Target, LytTR family transcriptional regulator from Emticicia (possibly one domain of it): METKIRKPHRTHTKLLFKASENIVRLEANINYTTFILNGGKQKVMSYTLKMYDTILPHSFIRVNRSCIVNVNFIANLNFDHKTVVLKDGTEILISRRRLEAVRQNTLAVA
Starting design, a nanobody numbered sequentially along its chain: QVQLVESGGGLVQAGGSLRLSCAASGSNVKYAIMGWYRQAPGKQRELVAAIDFGGDTDYADSVKGRFTLSRDNAKNTVYLQMNSLKPEDTAVYYCNVYIRDEYWGQGTQVTVSS

Backbone model:
């Protein structure tokens, strides 16, 4: 029985140039990054979360070591519980060291 | 801030070749995704080719096999080699740089006569 090995995607241009507003969040995957798209589709992409934190628009905010969120998909922020709730119901913890940065970078979120 | 300098457009006969260049300067440009879009009269601007910071390229189907995008990382410059040009390639070609924000060149006219 042959085992399929899924390689990460390396072609960023369609995702970042044409579809960045469809990106809900990014999750770290060891040395790779999983992009979770609106509607639930996922793409494993070839660079680390830190690299994408450098190149993505300012609407993408790093909330912990393993996650970047698109502010346009935030449903609720609870700084007392250090929680981001996304429009799809996903709950994500904000790391303590990132609380103030997340607060500052989400002030314009309606 | 990112600034772009485009060159290389012009008039060419069908079947001919042109090479466009776009040099980027500014913050973090070595991590940018760089490419070219084009817009013909009465049409929407469309992606022609793009290259990411790792050197991977993406091409519109209409130009695959005829156009080659390359990147000189030392100069932060991309080159679009356009071969086997057709009249339908006639358009204004815009350099596009994406690093946090999107930056556009002023455009360079490419005209392919039959």
């Amino acid at each position: 029985m042959e085992t399929k090995i899924r390689k990460p995607h390396r072609t960023h241009t369609k995702l970042l140039f044409k579809a960045s507003e469809n990106i809900v969040r990014l999750e770290a995957n060891i040395n790779y990054t999983t992009f979770i798209l609106n509607g639930g589709k996922q793409k494993v992409m070839s660079y680390t979360l830190k690299m994408y934190d450098t190149i993505l628009p300012h609407s993408f905010i790093r909330v912990n070591r393993s996650c970047i969120v698109n502010v346009n998909f935030i449903a609720n922020l609870n700084f007392d519980h250090k929680t981001v709730v996304l429009k799809d119901g996903t709950e994500i913890l904000i790391s303590r060291r990132r609380l103030e940065a997340v607060r500052q970078n989400t002030l314009a979120v309606a | 801030q990112v600034q772009l300098v485009e060159s290389g457009g012009g008039l060419v006969q069908a079947g001919g070749s042109l090479r466009l260049s776009c040099a980027a300067s500014g913050s973090n440009v070595k991590y940018a995704i760089m490419g070219w879009y084009r817009q013909a009269p009465g049409k929407q601007r469309e992606l022609v080719a793009a290259i990411d910071f790792g050197g991977d390229t993406d091409y519109a189907d209409s130009v695959k096999g005829r156009f080659t995008l390359s990147r000189d990382n030392a100069k932060n410059t991309v080159y679009l080699q356009m071969n086997s040009l057709k009249p339908e390639d006639t358009a204004v070609y815009y350099c596009n740089v994406y690093i946090r924000d999107e930056y556009w060149g002023q455009g360079t006219q490419v005209t392919v006569s039959s």
Every structure and every outcome described here is computed by a model; none has been measured in an experiment.

Are the edits Y to F at position 98 and R to T at position 100, both in CDR3 of the starting design, harmful or helpful? Harmful, apparently: predicted binding drops. Y98 packs against the target's L16 and P57. The R100 side chain hydrogen-bonds to the backbone of the target's D53 and L56 and packs on its T54 and H58, while the two backbones pair at the target's I55. The model settles on no dependable placement for the new residues. T is shorter than R and uncharged, so it probably cannot replace that reach. The starting design stays the best design so far.

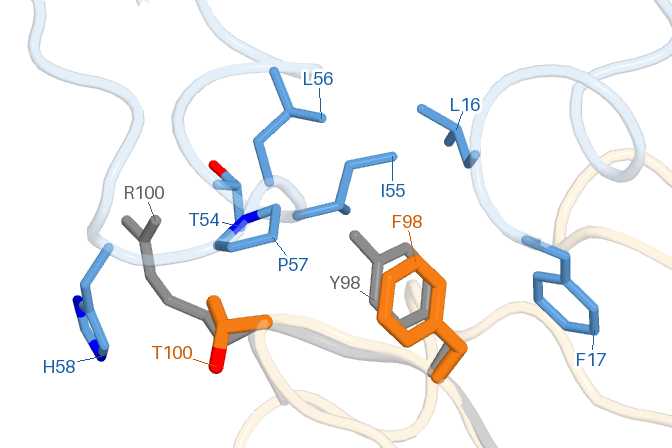
Y to F at position 98 and R to T at position 100, laid onto the earlier design's pose, near the target's L16, D53's neighbours T54 and I55, and H58; old side chains are gray, new ones orange and target residues blue. In every panel, a dashed line is a polar contact in that particular model; the text follows the consensus of the predictions, so the two can differ.

Is the candidate with F to G at position 53 and G to E at position 54, both in CDR2, a weaker or stronger partner for the target? Weaker, it appears, by the model's prediction. F53 packs on the target's Y47, M51 and I55, while G54 only grazes its R10 and Y47. The candidate's own pose is too uncertain to read. G has no side chain, so position 53 likely leaves that greasy patch uncovered. Neither edit is kept.

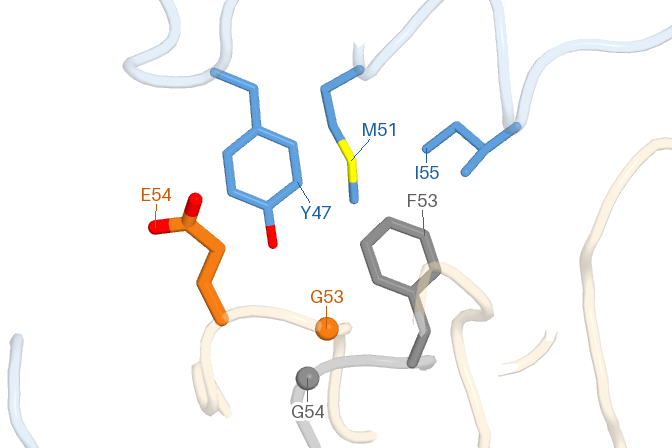
F to G at position 53 and G to E at position 54, beside the target's Y47, M51 and I55.

Does the candidate with K to R at position 30, I to L at position 33 and Y to K at position 98 retain less affinity for the target than the best design so far? No, it is predicted to hold far more. Position 30 has no steady contact with the target before or after. At 33, I touches the target's H12 and L16, and L touches L16 and F17. At 98, Y leaves L16 and P57, and K lies against F17. Elsewhere, the binder's D56 meets the target's T11, D58 forms a salt bridge with K18, and D101 hydrogen-bonds to H58; Y31 loses M51 and R100 loses T54. The new charge pairing at K18 may help, but no single edit can claim the gain. R30, L33 and K98 are all carried forward.

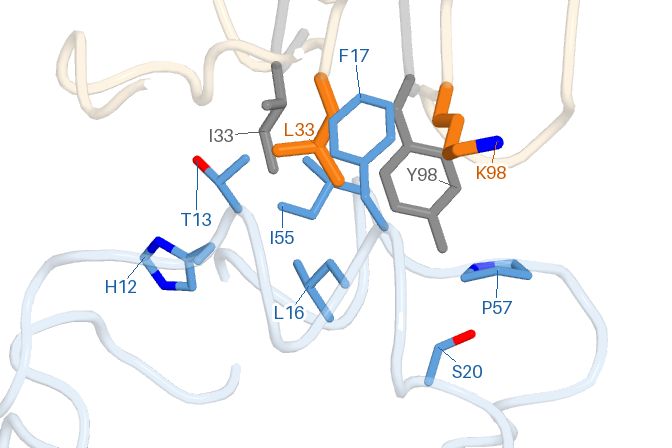
I to L at position 33 and Y to K at position 98, near the target's H12, L16, F17 and P57.

Do L to Y at position 33, F to P at position 53 and I to V at position 99 cost us anything in binding to the target? Yes, some binding is lost, the model predicts. L33 packs on the target's L16 and F17; Y33 keeps only F17. F53 covers the target's H12, Y47, M51 and I55; P53 just grazes T13. V99 still packs on I55, as I99 does. The whole pose shifts: the binder's N28 reaches I55, Y31 reaches M51 and D56 forms a salt bridge with K14, but A50 leaves F17 and D52 leaves H12. The smaller P probably covers too little of the surface F held. The best design so far is unchanged.

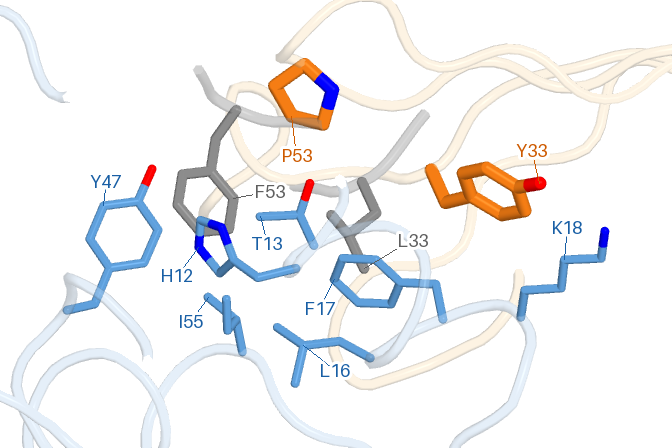
L to Y at position 33 and F to P at position 53, near the target's T13, L16, F17 and Y47.

Would the candidate with D to H at position 52, in CDR2, outcompete the best design so far for the target? No, plausibly it would lose, and by a wide predicted margin. The D52 side chain packs on the target's H12 and hydrogen-bonds to its backbone. With H there, no trustworthy placement emerges. This edit stands alone, so the loss belongs to it; H lacks the negative charge of D, which may be what H12 favors. D52 stays.

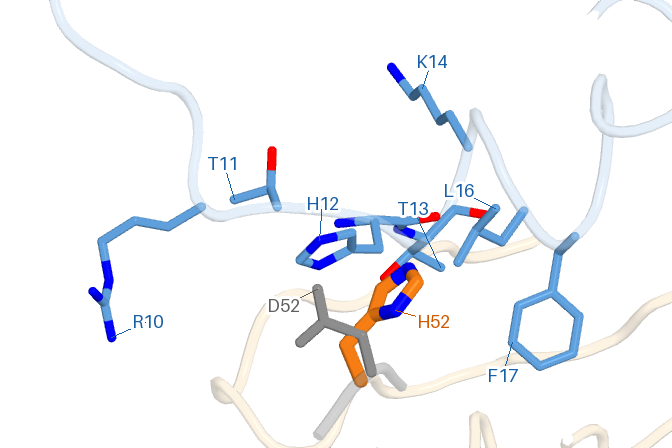
D to H at position 52, laid onto the earlier design's pose, near the target's T11, H12 and T13.

Are D to L at position 56 and D to E at position 58, both in CDR2, harmful or helpful? Harmful, apparently, with a large predicted loss. D56 packs on the target's T11 and hydrogen-bonds to T13; L56 packs on P8 and H9 instead. D58 packs on T13 and K14 and forms a salt bridge with K18; E58 merely brushes K14. The binder's D52 gains a hydrogen bond to T13, which evidently does not compensate. L cannot hydrogen-bond through its side chain, a likely part of the cost. Both D residues stay.

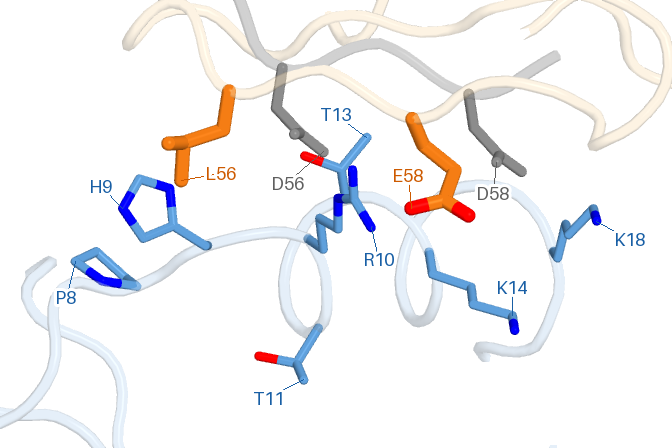
D to L at position 56 and D to E at position 58, near the target's P8, H9, T13, K14 and K18.

Is the candidate with R to E at position 30, L to I at position 33 and K to Y at position 98 a weaker or stronger partner for the target? Weaker, it appears, in the model's ranking. Position 30 still makes no steady contact. L33 packs on the target's L16 and F17, whereas I33 only skims H12, T13 and L16. K98 gives up F17, and Y98 returns to L16 and P57. The pose moves: the binder's Y31 meets T54, D56 meets R10 and the R100 side chain hydrogen-bonds to the backbone of T54, but A50 loses F17, and D52 and F53 lose H12. Less cover over the greasy F17 may explain the drop. R30, L33 and K98 remain.

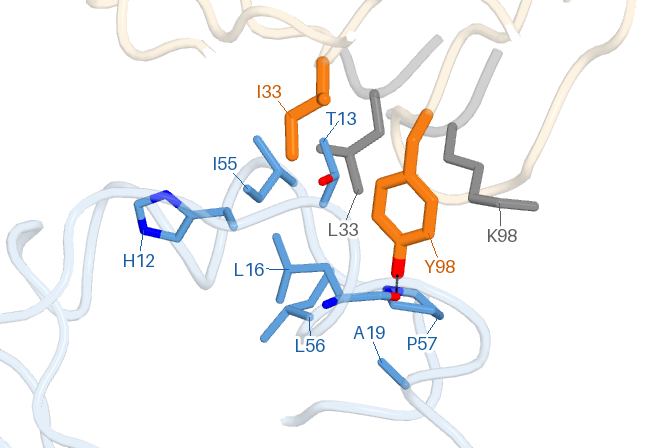
L to I at position 33 and K to Y at position 98, near the target's H12, T13, L16 and P57.

Does the candidate with L to I at position 33, D to Y at position 52 and D to Q at position 56 retain less affinity for the target than the best design so far? Yes, it is predicted to retain far less. L33 packs on the target's L16 and F17, D52 holds H12 by packing and a hydrogen bond to its backbone, and D56 packs on T11 and hydrogen-bonds to T13. None of the replacements can be placed with confidence. Neither Y nor Q carries D's negative charge, which may matter, though the edits are not separated. None is kept.

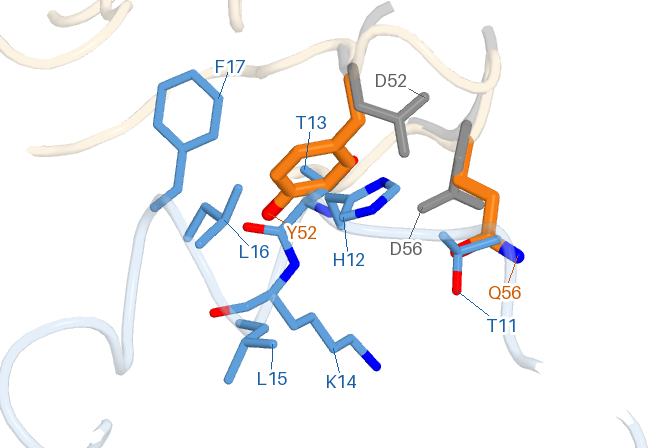
D to Y at position 52 and D to Q at position 56, laid onto the earlier design's pose, near the target's T11, H12 and T13.

Does F to M at position 53 cost us anything in binding to the target? No, it gains binding, by the model's estimate. F53 spreads over the target's H12, Y47, M51 and I55, while M53 packs on Y47 alone. Neighbors in the binder pick up contacts: Y31 packs on M51, D52 hydrogen-bonds to Y47 and I99 packs on T54. M is still hydrophobic but not aromatic, and perhaps leaves its neighbors better placed. The edit stands alone and earns the credit; M53 joins the best design so far.

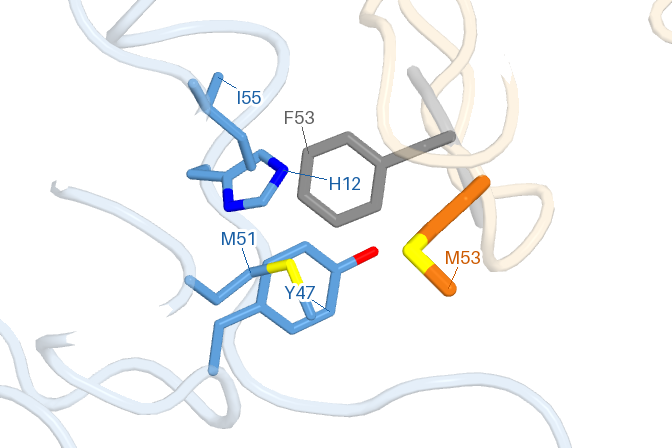
F to M at position 53, near the target's H12, Y47, M51 and I55.

Would the candidate with L to I at position 33 and M to F at position 53 outcompete the best design so far for the target? No, plausibly it would lose, with a large predicted gap. L33 now packs on the target's L16, F17 and I55, and M53 on its Y47. For I33 and F53 the model offers no pose worth reading. The reversal at 53 should cost something, given the previous candidate, but how the rest of the loss arises is unclear. L33 and M53 stay.

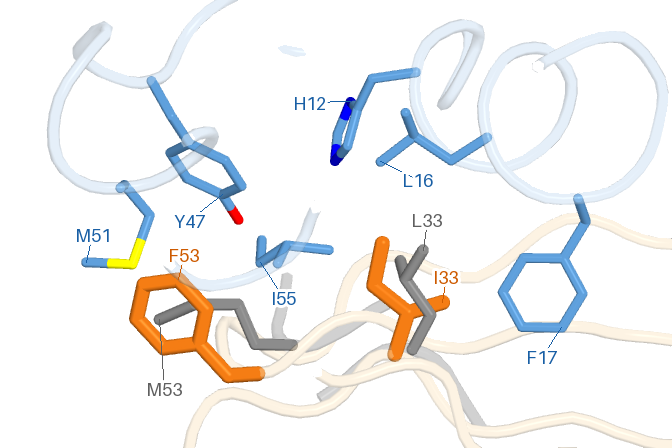
L to I at position 33 and M to F at position 53, near the target's L16, F17, Y47 and I55.

Are M to R at position 34, in CDR1, and K to F at position 98, in CDR3, harmful or helpful? Harmful, apparently, and the predicted loss is large. M34 only skims the target's F17, and K98 packs on that same residue. The new side chains have no reliable positions. The old contacts do not explain so large a loss, nor show which edit causes it. M34 and K98 stay.

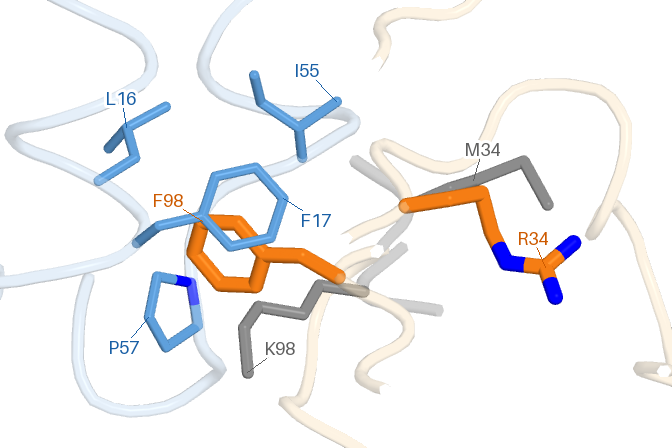
M to R at position 34 and K to F at position 98, near the target's L16, F17, I55 and P57.

Is the candidate with N to Q at position 28 and Y to I at position 31, both in CDR1, a weaker or stronger partner for the target? Stronger, it appears, in the prediction. N28 packs on the target's T54, which Q28 only grazes. Y31 packs on M51; I31 turns to T54 and I55. The binder's D56 side chain also gains a hydrogen bond to the backbone of H12. I31 and the target's I55 are both hydrophobic, a plausible source of the gain, though the edits come together. Q28 and I31 are carried forward.

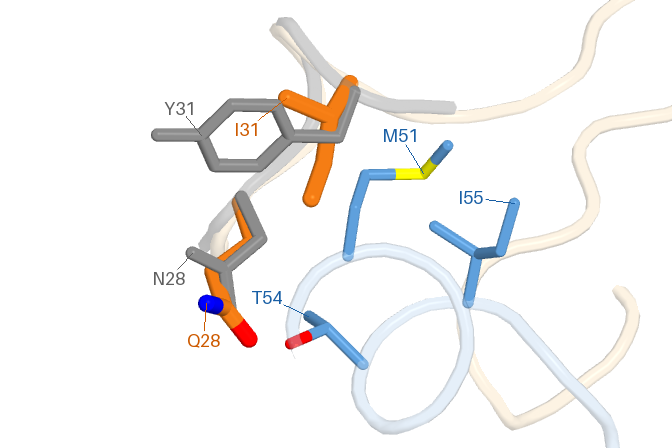
N to Q at position 28 and Y to I at position 31, near the target's M51, T54 and I55.

Does the candidate with L to Y at position 33 and D to S at position 52 retain less affinity for the target than the best design so far? Yes, far less, the model predicts. L33 packs on the target's L16, F17 and I55; D52 packs on and hydrogen-bonds to H12. Where Y33 and S52 would sit remains unresolved. S is polar but uncharged, so it may be a poor stand-in for D beside H12. Neither edit is kept.

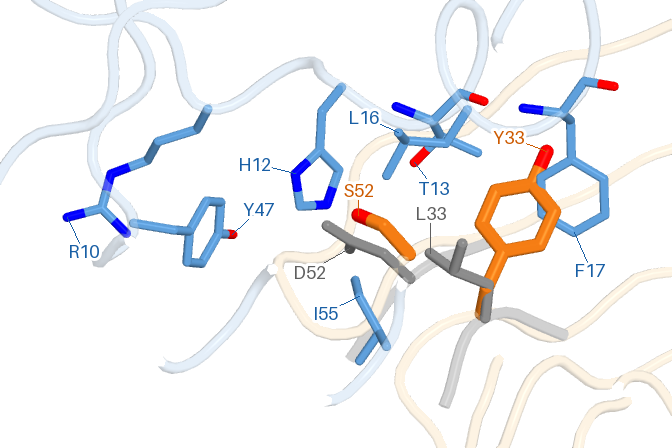
L to Y at position 33 and D to S at position 52, laid onto the earlier design's pose, near the target's H12, L16, F17 and I55.

Do I to F at position 99 and R to I at position 100, both in CDR3, cost us anything in binding to the target? Yes, a great deal of binding is lost, by prediction. I99 packs on the target's T54 and I55. The R100 side chain hydrogen-bonds to the backbone of D53 and L56, forms a salt bridge with D53 and packs on H58, and its backbone pairs with that of I55. The replacements have no dependable pose. I carries no charge to pair with the target's D53, a likely part of the loss. I99 and R100 stay.

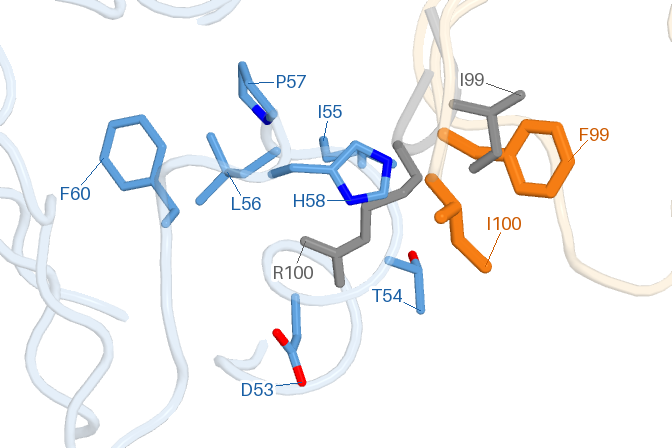
I to F at position 99 and R to I at position 100, near the target's D53, T54, I55, L56 and H58.

Would the candidate with D to E at position 52 and D to F at position 56 outcompete the best design so far for the target? No, plausibly it would lose, and the predicted gap is large. D52 packs on and hydrogen-bonds to the target's H12; E52 still packs there but hydrogen-bonds to Y47. The D56 side chain packs on T11 and hydrogen-bonds to T13 and to the backbone of H12 and T13; F56 keeps only the bond its own backbone makes to T13. The binder's K64 also comes near the target's R10, like charge to like. F's side chain cannot hydrogen-bond, which probably hurts. Both D residues stay.

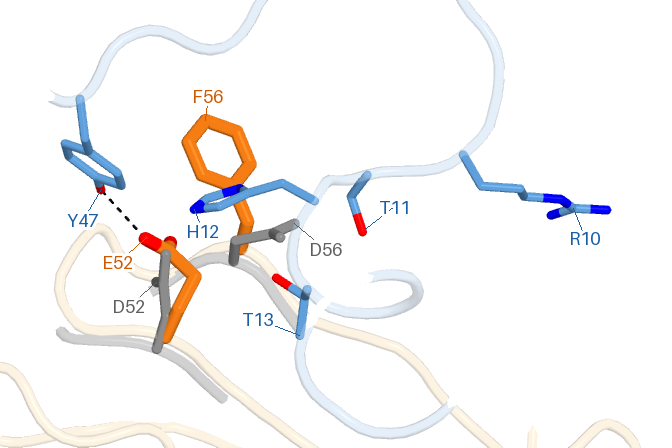
D to E at position 52 and D to F at position 56, near the target's R10, T11, H12, T13 and Y47.

Is K to E at position 98 harmful or helpful? Harmful, apparently, with a large predicted loss. K98 packs on the target's F17; E98 gets no trustworthy placement. This edit is alone, so the loss is its own. A positive charge generally suits the face of an aromatic ring better than a negative one, which may be why K fares better here. K98 stays.

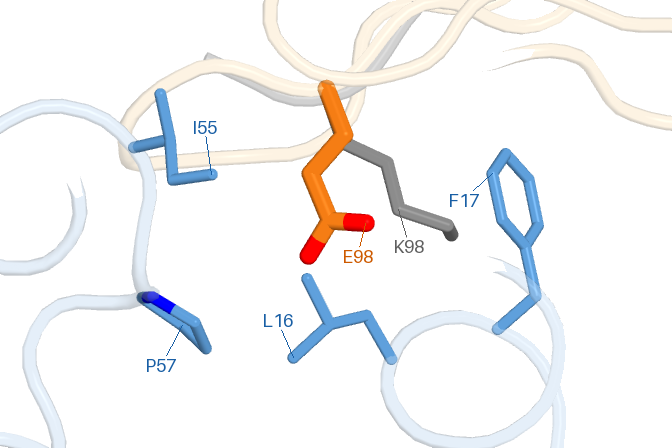
K to E at position 98, laid onto the earlier design's pose, near the target's L16, F17, I55 and P57.

The overall best is therefore the design with Q28, R30, I31, L33, M53 and K98, predicted to bind far better than the starting design.
Best design: QVQLVESGGGLVQAGGSLRLSCAASGSQVRIALMGWYRQAPGKQRELVAAIDMGGDTDYADSVKGRFTLSRDNAKNTVYLQMNSLKPEDTAVYYCNVKIRDEYWGQGTQVTVSS

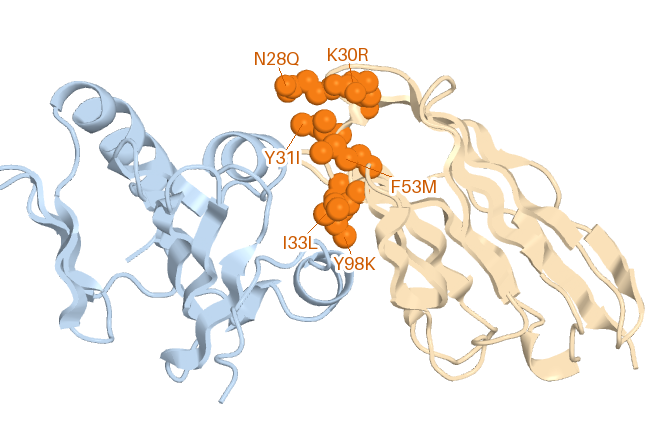
The whole complex of the best design, with the target pale blue, the binder pale orange and the side chains that differ from the start shown as orange spheres.

What does this target want from a binder? Around its F17, the predictions favor hydrophobic cover plus one K: L33 packs there with A50, Y37 and L47, and K98 lies alongside. E at 98 fails on its own; Y and F at 98, like I and Y at 33, lose only in company, so the case against them is less certain.

Along the target's H12 to K18, the predictions favor D at 52, 56 and 58, for hydrogen bonds at H12 and T13 and a salt bridge with K18. H at 52 is clearly disfavored by itself. S, Y and E at 52, L, Q and F at 56, and E at 58 all sit in losing combinations, so even keeping the charge with a longer E is no safe swap.

Near the target's Y47, M at 53 is favored over F in a direct comparison, while G and P there appear in losing sets. By T54 and I55, hydrophobic I31 and I99 suit the surface, though the gain at 31 is shared with Q28. R100 ties CDR3 to D53, I55 and L56, and both sets that replace it, with T or I, lose. Position 30 touches nothing steadily, so its role stays open. Above all, the predictions advise against removing the acids facing H12 and T13, reversing the charge beside F17, or giving up the R that meets D53.